# Mutating a minibinder against an NlpC/P60 domain-containing protein

The target was an NlpC/P60 domain-containing protein from unclassified Caudoviricetes.

Target sequence: MHWSDKYMGMEYDEDSFDCATFALTVARERGINATLPTYTLKDSKSHSLICEFKDDYAKPVEGPIDGHPVILFKDGKPSHIGVCVKIYEEWHIQHNVEKMGVIRQPMYMLESRIEGFYQWLT

Starting binder sequence: SDVDELIDLVEKLMEKYDGLKSDEAKAAFKSLKENKNADPDKLQLAINDIMYLVVEKAPDDDEDFQKAMAIWKKPNAAYVALLKAQ

All structures and binding outcomes here were computed, not measured.

## Round 1: Y79E, Q86I

The binder's Y79, in helix 4, only grazed target M8 and R104, and its terminal Q86 grazed target M1. With Y79E and Q86I, predicted binding suffered badly relative to the starting design.

The variant could not be placed reliably on the target. Such faint original contacts did not explain so large a loss.

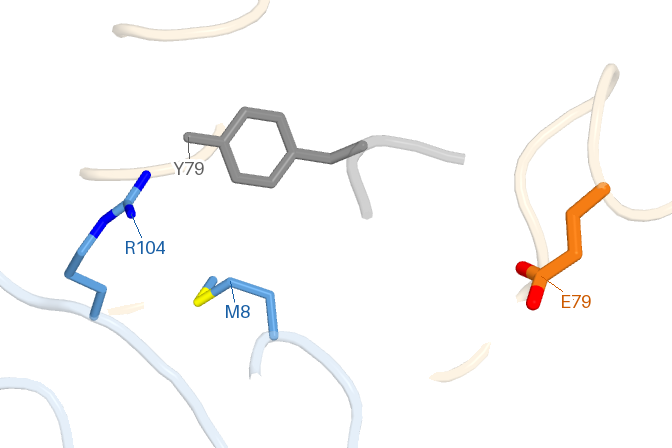
Y79E overlaid on the earlier pose near target M8 and R104, with the old side chain gray, the new orange and target residues blue. These views use one predicted model apiece and draw its polar contacts as dashes; only those that persist from model to model count as bonds in the text.

## Round 2: N48K, D49F, A58E, D60E

In binder helix 3, N48 brushed target M100, I103 and Q105, while D49 hydrogen-bonded to target Q105 and rested on M109. In the following loop, A58 skimmed target K99 and D60 formed a salt bridge with it. Given these mutations, binding was expected to be greatly diminished.

No dependable complex emerged. Lysine at 48 may have put charge too near hydrophobic side chains, but its effect was not isolated.

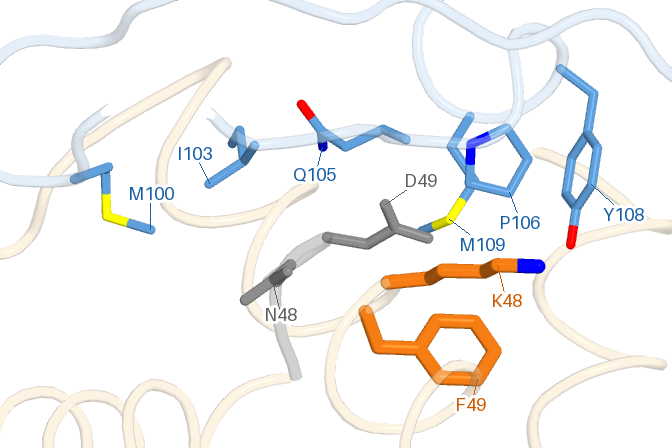
D49F and N48K near target M100, I103, Q105 and M109.

## Round 3: Y52E, L53Y, M69N, V80F

Binder Y52, in helix 3, nestled among target H95, V97, Q105, L110 and R113, and binder L53 grazed that arginine. In helix 4, M69 leaned on target K99, and V80 on target M8 and G9. If these mutations were made, binding would probably be severely compromised, according to the prediction.

The binder's placement became uncertain. Trading a well-enclosed aromatic ring for a carboxylate, which is costly to remove from water, was a plausible cause.

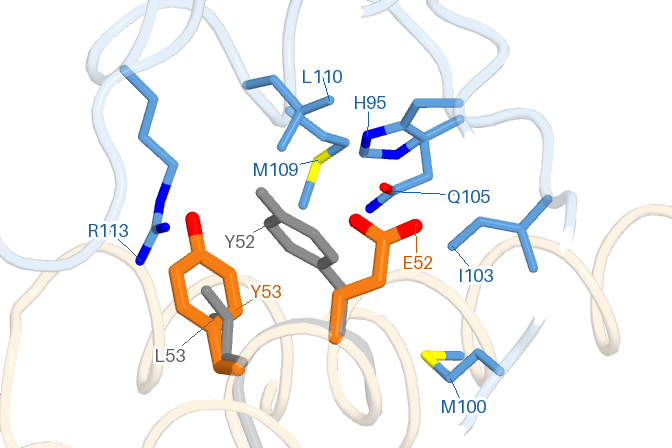
Y52E and L53Y overlaid on the earlier pose near target H95, Q105, L110 and R113.

## Round 4: E24W, A28N, F65W, K84T

In binder helix 2, E24 paired with target R113, while A28 had no steady partner. In helix 4, F65 brushed target K99, and K84 touched target K6 and hydrogen-bonded to the M8 backbone. In predicted binding, this variant was impaired.

W24 lay against target M109, L110 and R113, and W65 against target K99, but T84 made only glancing contacts. Binder M51 and M69 also lost their packing. The added aromatic surface apparently could not repay these losses and the missing polar bonds.

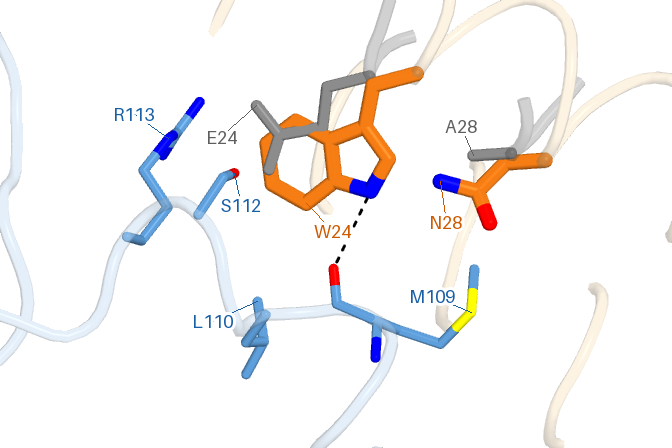
E24W and A28N near target M109, L110, S112 and R113.

## Round 5: D49E, Y52L, Y79F, V80P

Binder D49 and Y52 both contacted target Q105, while Y79 grazed target M8 and V80 rested on it. Between this variant and the current lead, the predicted advantage went heavily to the lead.

E49 kept target M109 and L52 reached target H95, V97, M100 and R113, but neither held Q105. F79 and P80 had no steady contacts. Leucine may have underfilled the tyrosine's site, and proline, lacking a backbone hydrogen-bond donor, may have distorted helix 4.

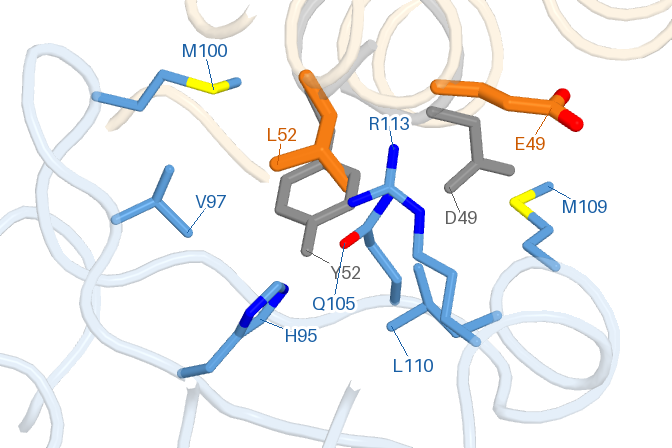
Y52L and D49E near target H95, V97, Q105 and M109.

## Round 6: L45I, N48K, A58S, F65L

Binder L45, in helix 3, sat against target P106. N48 lightly touched the patch around target I103, and A58 and F65 skimmed target K99. Together, the mutations sharply weakened predicted binding.

No trustworthy pose was found. N48K had also appeared in round 2, making it a suspect, though never one tested alone.

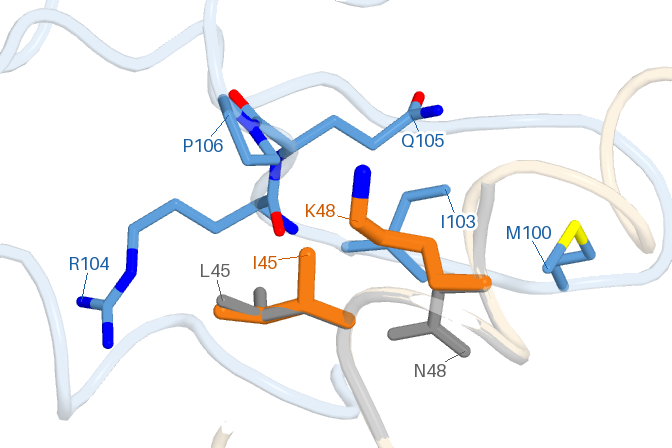
N48K and L45I overlaid on the earlier pose near target I103, R104 and P106.

## Round 7: E24S, Y52R, D60T, F65R

Binder E24 and D60 formed salt bridges with target R113 and K99, respectively; binder Y52 also touched that arginine, and F65 grazed that lysine. With these mutations, computed binding suffered greatly.

The binding geometry was unresolved. Removing acids while adding arginines beside positive target residues probably turned attraction into repulsion.

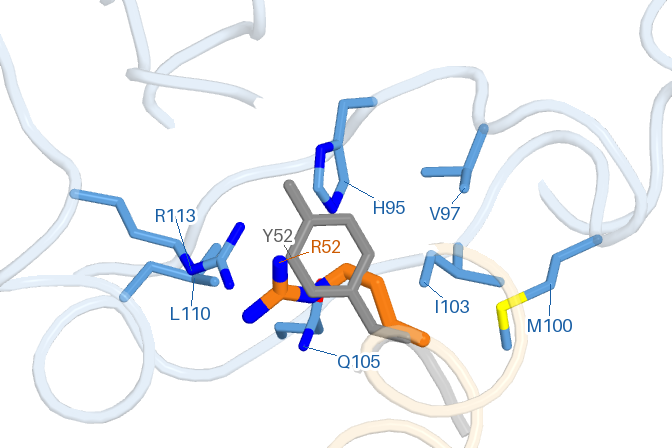
Y52R overlaid on the earlier pose near target H95, V97 and R113.

## Round 8: Y52D, V55I, E56D, K84R

Beyond Y52 in its pocket, helix 3 presented V55 to target K99 and M100, and E56 to target R113 and the D75 backbone. Binder K84 held the target's M8 backbone. Given these mutations, much poorer binding was expected.

The variant found no convincing position. Y52D, the least conservative change, seemed the likeliest cause. The starting design remained the current lead.

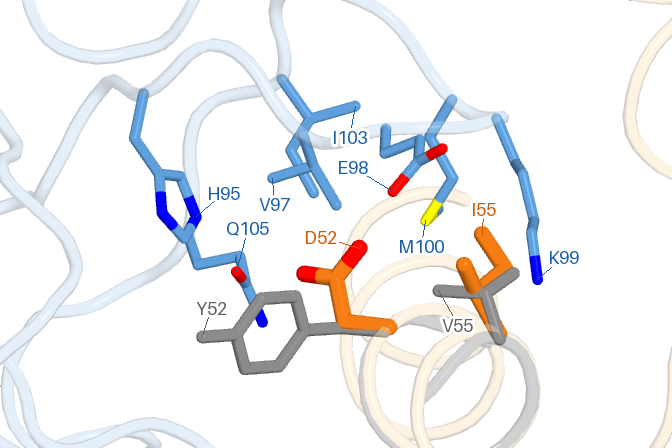
Y52D and V55I overlaid on the earlier pose near target H95, V97, K99 and M100.

## Round 9: D49E, L53M

Binder D49 hydrogen-bonded to target Q105 and touched M109, while L53 only just reached target R113. If D49E and L53M were made, binding would be expected to improve, and this variant became the current lead.

E49 kept target M109 but lost the hydrogen bond, and M53 remained peripheral. Binder E24 gained a hydrogen bond to target S112, while binder M51 and Y52 lost some packing. These contacts did not clearly explain the gain, but they suggested that D49E alone was not behind round 5's loss.

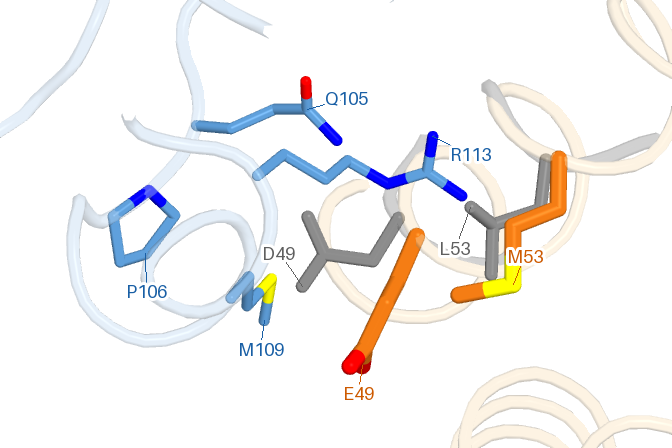
D49E and L53M near target Q105, P106, M109 and R113.

## Round 10: E24R, V55I, W72Y, L83Y

In the new lead, E24 engaged target S112 and R113, V55 and helix 4's W72 pressed on target M100, and L83 met target M8. In modelled binding, the variant was greatly impaired.

I55, Y72 and Y83 kept their packing, and R24 and Y72 hydrogen-bonded to the target backbone at M109 and M100, respectively. However, position 24's salt bridge disappeared, as did binder E56's bond to target D75. The charge reversal may have outweighed the new bonds.

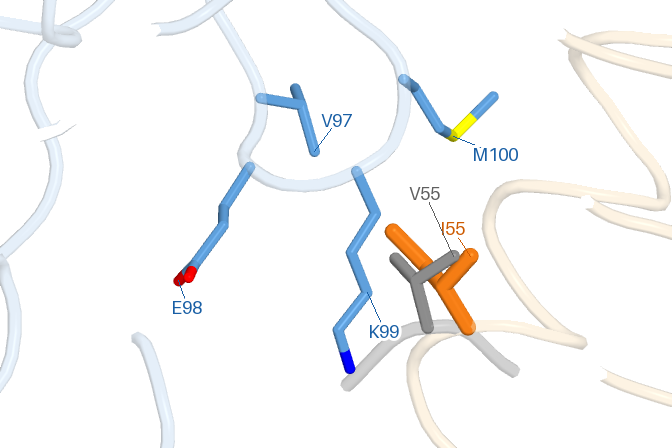
V55I near target V97, E98, K99 and M100.

## Round 11: E49V, W72M, V80Y, L83I

Binder E49 lay against target M109, W72 against target M100, and V80 and L83 against target M8. Compared with this variant, the current lead had a large predicted advantage.

The modelled complex was too uncertain to interpret. A bulky tyrosine at 80 might have crowded target M8 and G9.

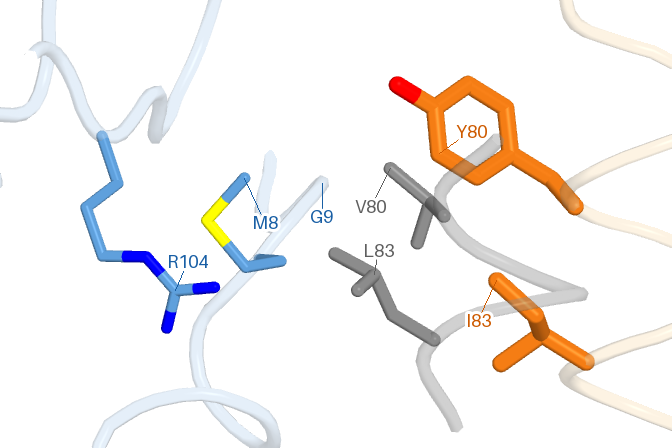
V80Y and L83I overlaid on the earlier pose near target M8, G9 and R104.

## Round 12: E24Q, F65W, L83K, K84R

Binder E24 bonded to target S112 and R113, F65 now rested on target K99, and L83 and K84 contacted target M8. These mutations weakened predicted binding.

W65 kept its partner and R84 hydrogen-bonded to the target backbone at K6 and M8. But Q24 disengaged, and K83 approached the like-charged target R104. Poorer charge matching was the likely reason.

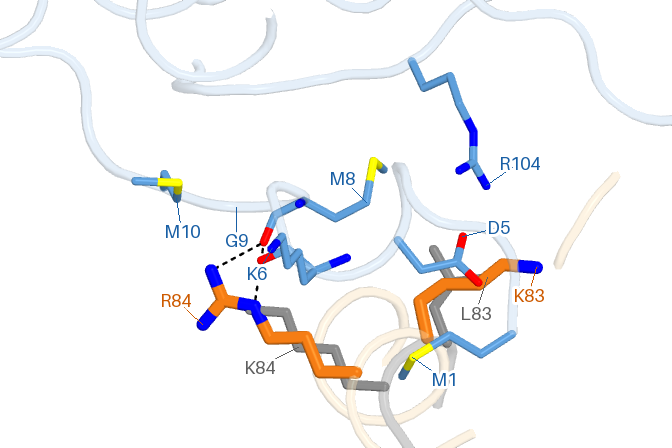
K84R and L83K near target K6, M8 and R104.

## Round 13: E49S, M53P, D61E, W72F

Binder E49 touched target M109, M53 grazed target R113, and W72 covered target M100; the loop residue D61 had no steady partner. With these mutations, predicted binding improved, and all were carried forward into the current lead.

F72 kept target M100, while S49, P53 and E61 made little or no contact. Binder L45 gained packing against target H92 and R104, although binder K84 lost its hold. Smaller side chains, or a proline bend in helix 3, may have let the binder settle differently, but no single mutation could be credited.

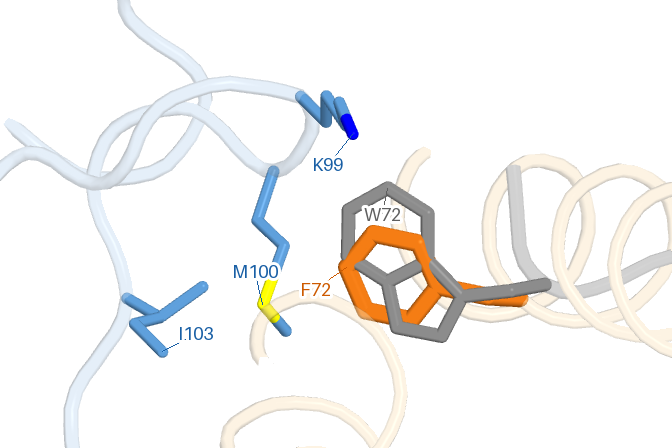
W72F near target K99, M100 and I103.

## Round 14: D60R, Y79I, L83R, K84N

Binder D60 paired with target K99, and Y79 now hydrogen-bonded to target R104. L83 lay on target D5 and M8, with binder K84 just brushing the latter. Given these mutations, binding was expected to diminish.

R60 faced target K99 with a like charge. I79 touched target M8, R83 bonded to its backbone, and N84 made no lasting contact. Losing both the salt bridge and the tyrosine's hydrogen bond probably contributed.

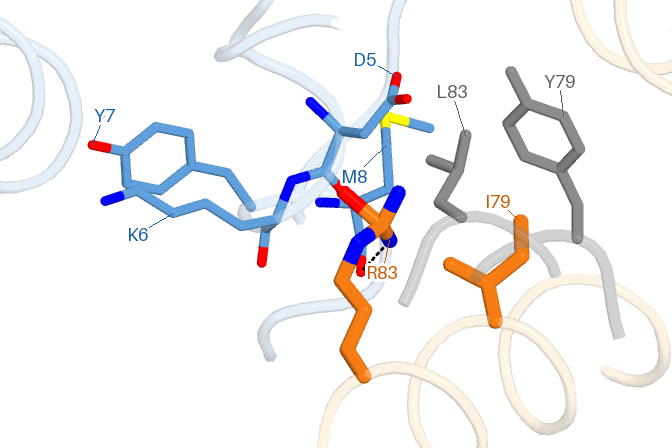
L83R and Y79I near target D5 and M8, with the old binder overlaid on the new pose.

## Round 15: A27I, L45G, N48Y, V80I

Binder A27, in helix 2, skimmed target M109, and L45 spanned target H92 and R104 through P106. N48 touched target I103 and bonded to the R104 backbone, while V80 met target M8. Against the current lead, predicted binding was roughly a tie, so the lead stayed.

G45 gave up most contact, but I27 reached target M109, Y48 covered target M8, I103 and R104, and I80 added target G9. The new packing may have offset the missing leucine.

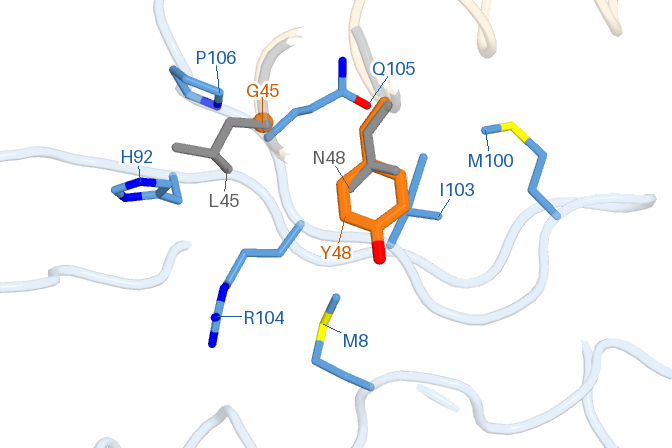
N48Y and L45G near target M8, H92, I103, R104 and P106.

## Round 16: Y52D, F72Y

Binder Y52 filled the site formed by target H95, V97, M100, Q105, L110 and R113, and F72 also touched target M100. This pair of mutations greatly weakened predicted binding.

No reliable arrangement emerged. Tyrosine at 72 had still allowed a defined complex in round 10, so burying aspartate at 52 was the more likely cause.

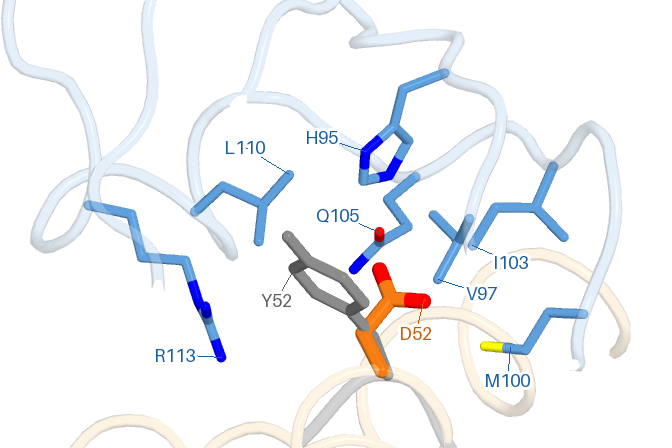
Y52D overlaid on the earlier pose near target H95, V97, M100 and L110.

## The final design and what the target favored

The best design came from round 13 and carried D49S, L53P, D61E and W72F relative to the start. Its predicted binding was far better than the starting design's, with a confidently modelled interface.

Final sequence: SDVDELIDLVEKLMEKYDGLKSDEAKAAFKSLKENKNADPDKLQLAINSIMYPVVEKAPDEDEDFQKAMAIFKKPNAAYVALLKAQ

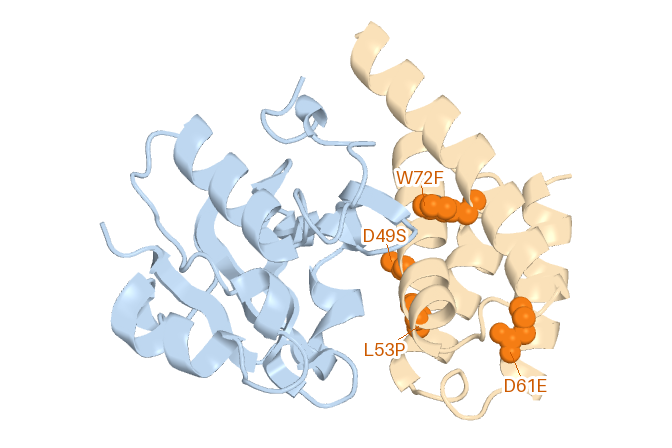
The final complex, with the target pale blue, the binder pale orange and the changed side chains as orange spheres.

The predictions favored tyrosine at binder position 52 as the central anchor: every variant replacing it fared far worse, though always alongside other mutations. Around it, they favored hydrophobic packing, with L45 by target P106, V55 and F72 on target M100, M69 along target K99, and V80 and L83 on target M8. The leucine at 45 appeared replaceable when packing was added elsewhere.

They also favored acids at binder 24 and 56 facing target R113, an acid at 60 facing target K99, and neutral hydrogen-bonding partners for target R104 at 48 and 79. Positions 49 and 53 accepted small side chains. Since mutations were always grouped, the warnings remained inferences: avoid charge at 52, positive residues at 24, 48, 60 or 83, and proline or aromatic bulk at 80.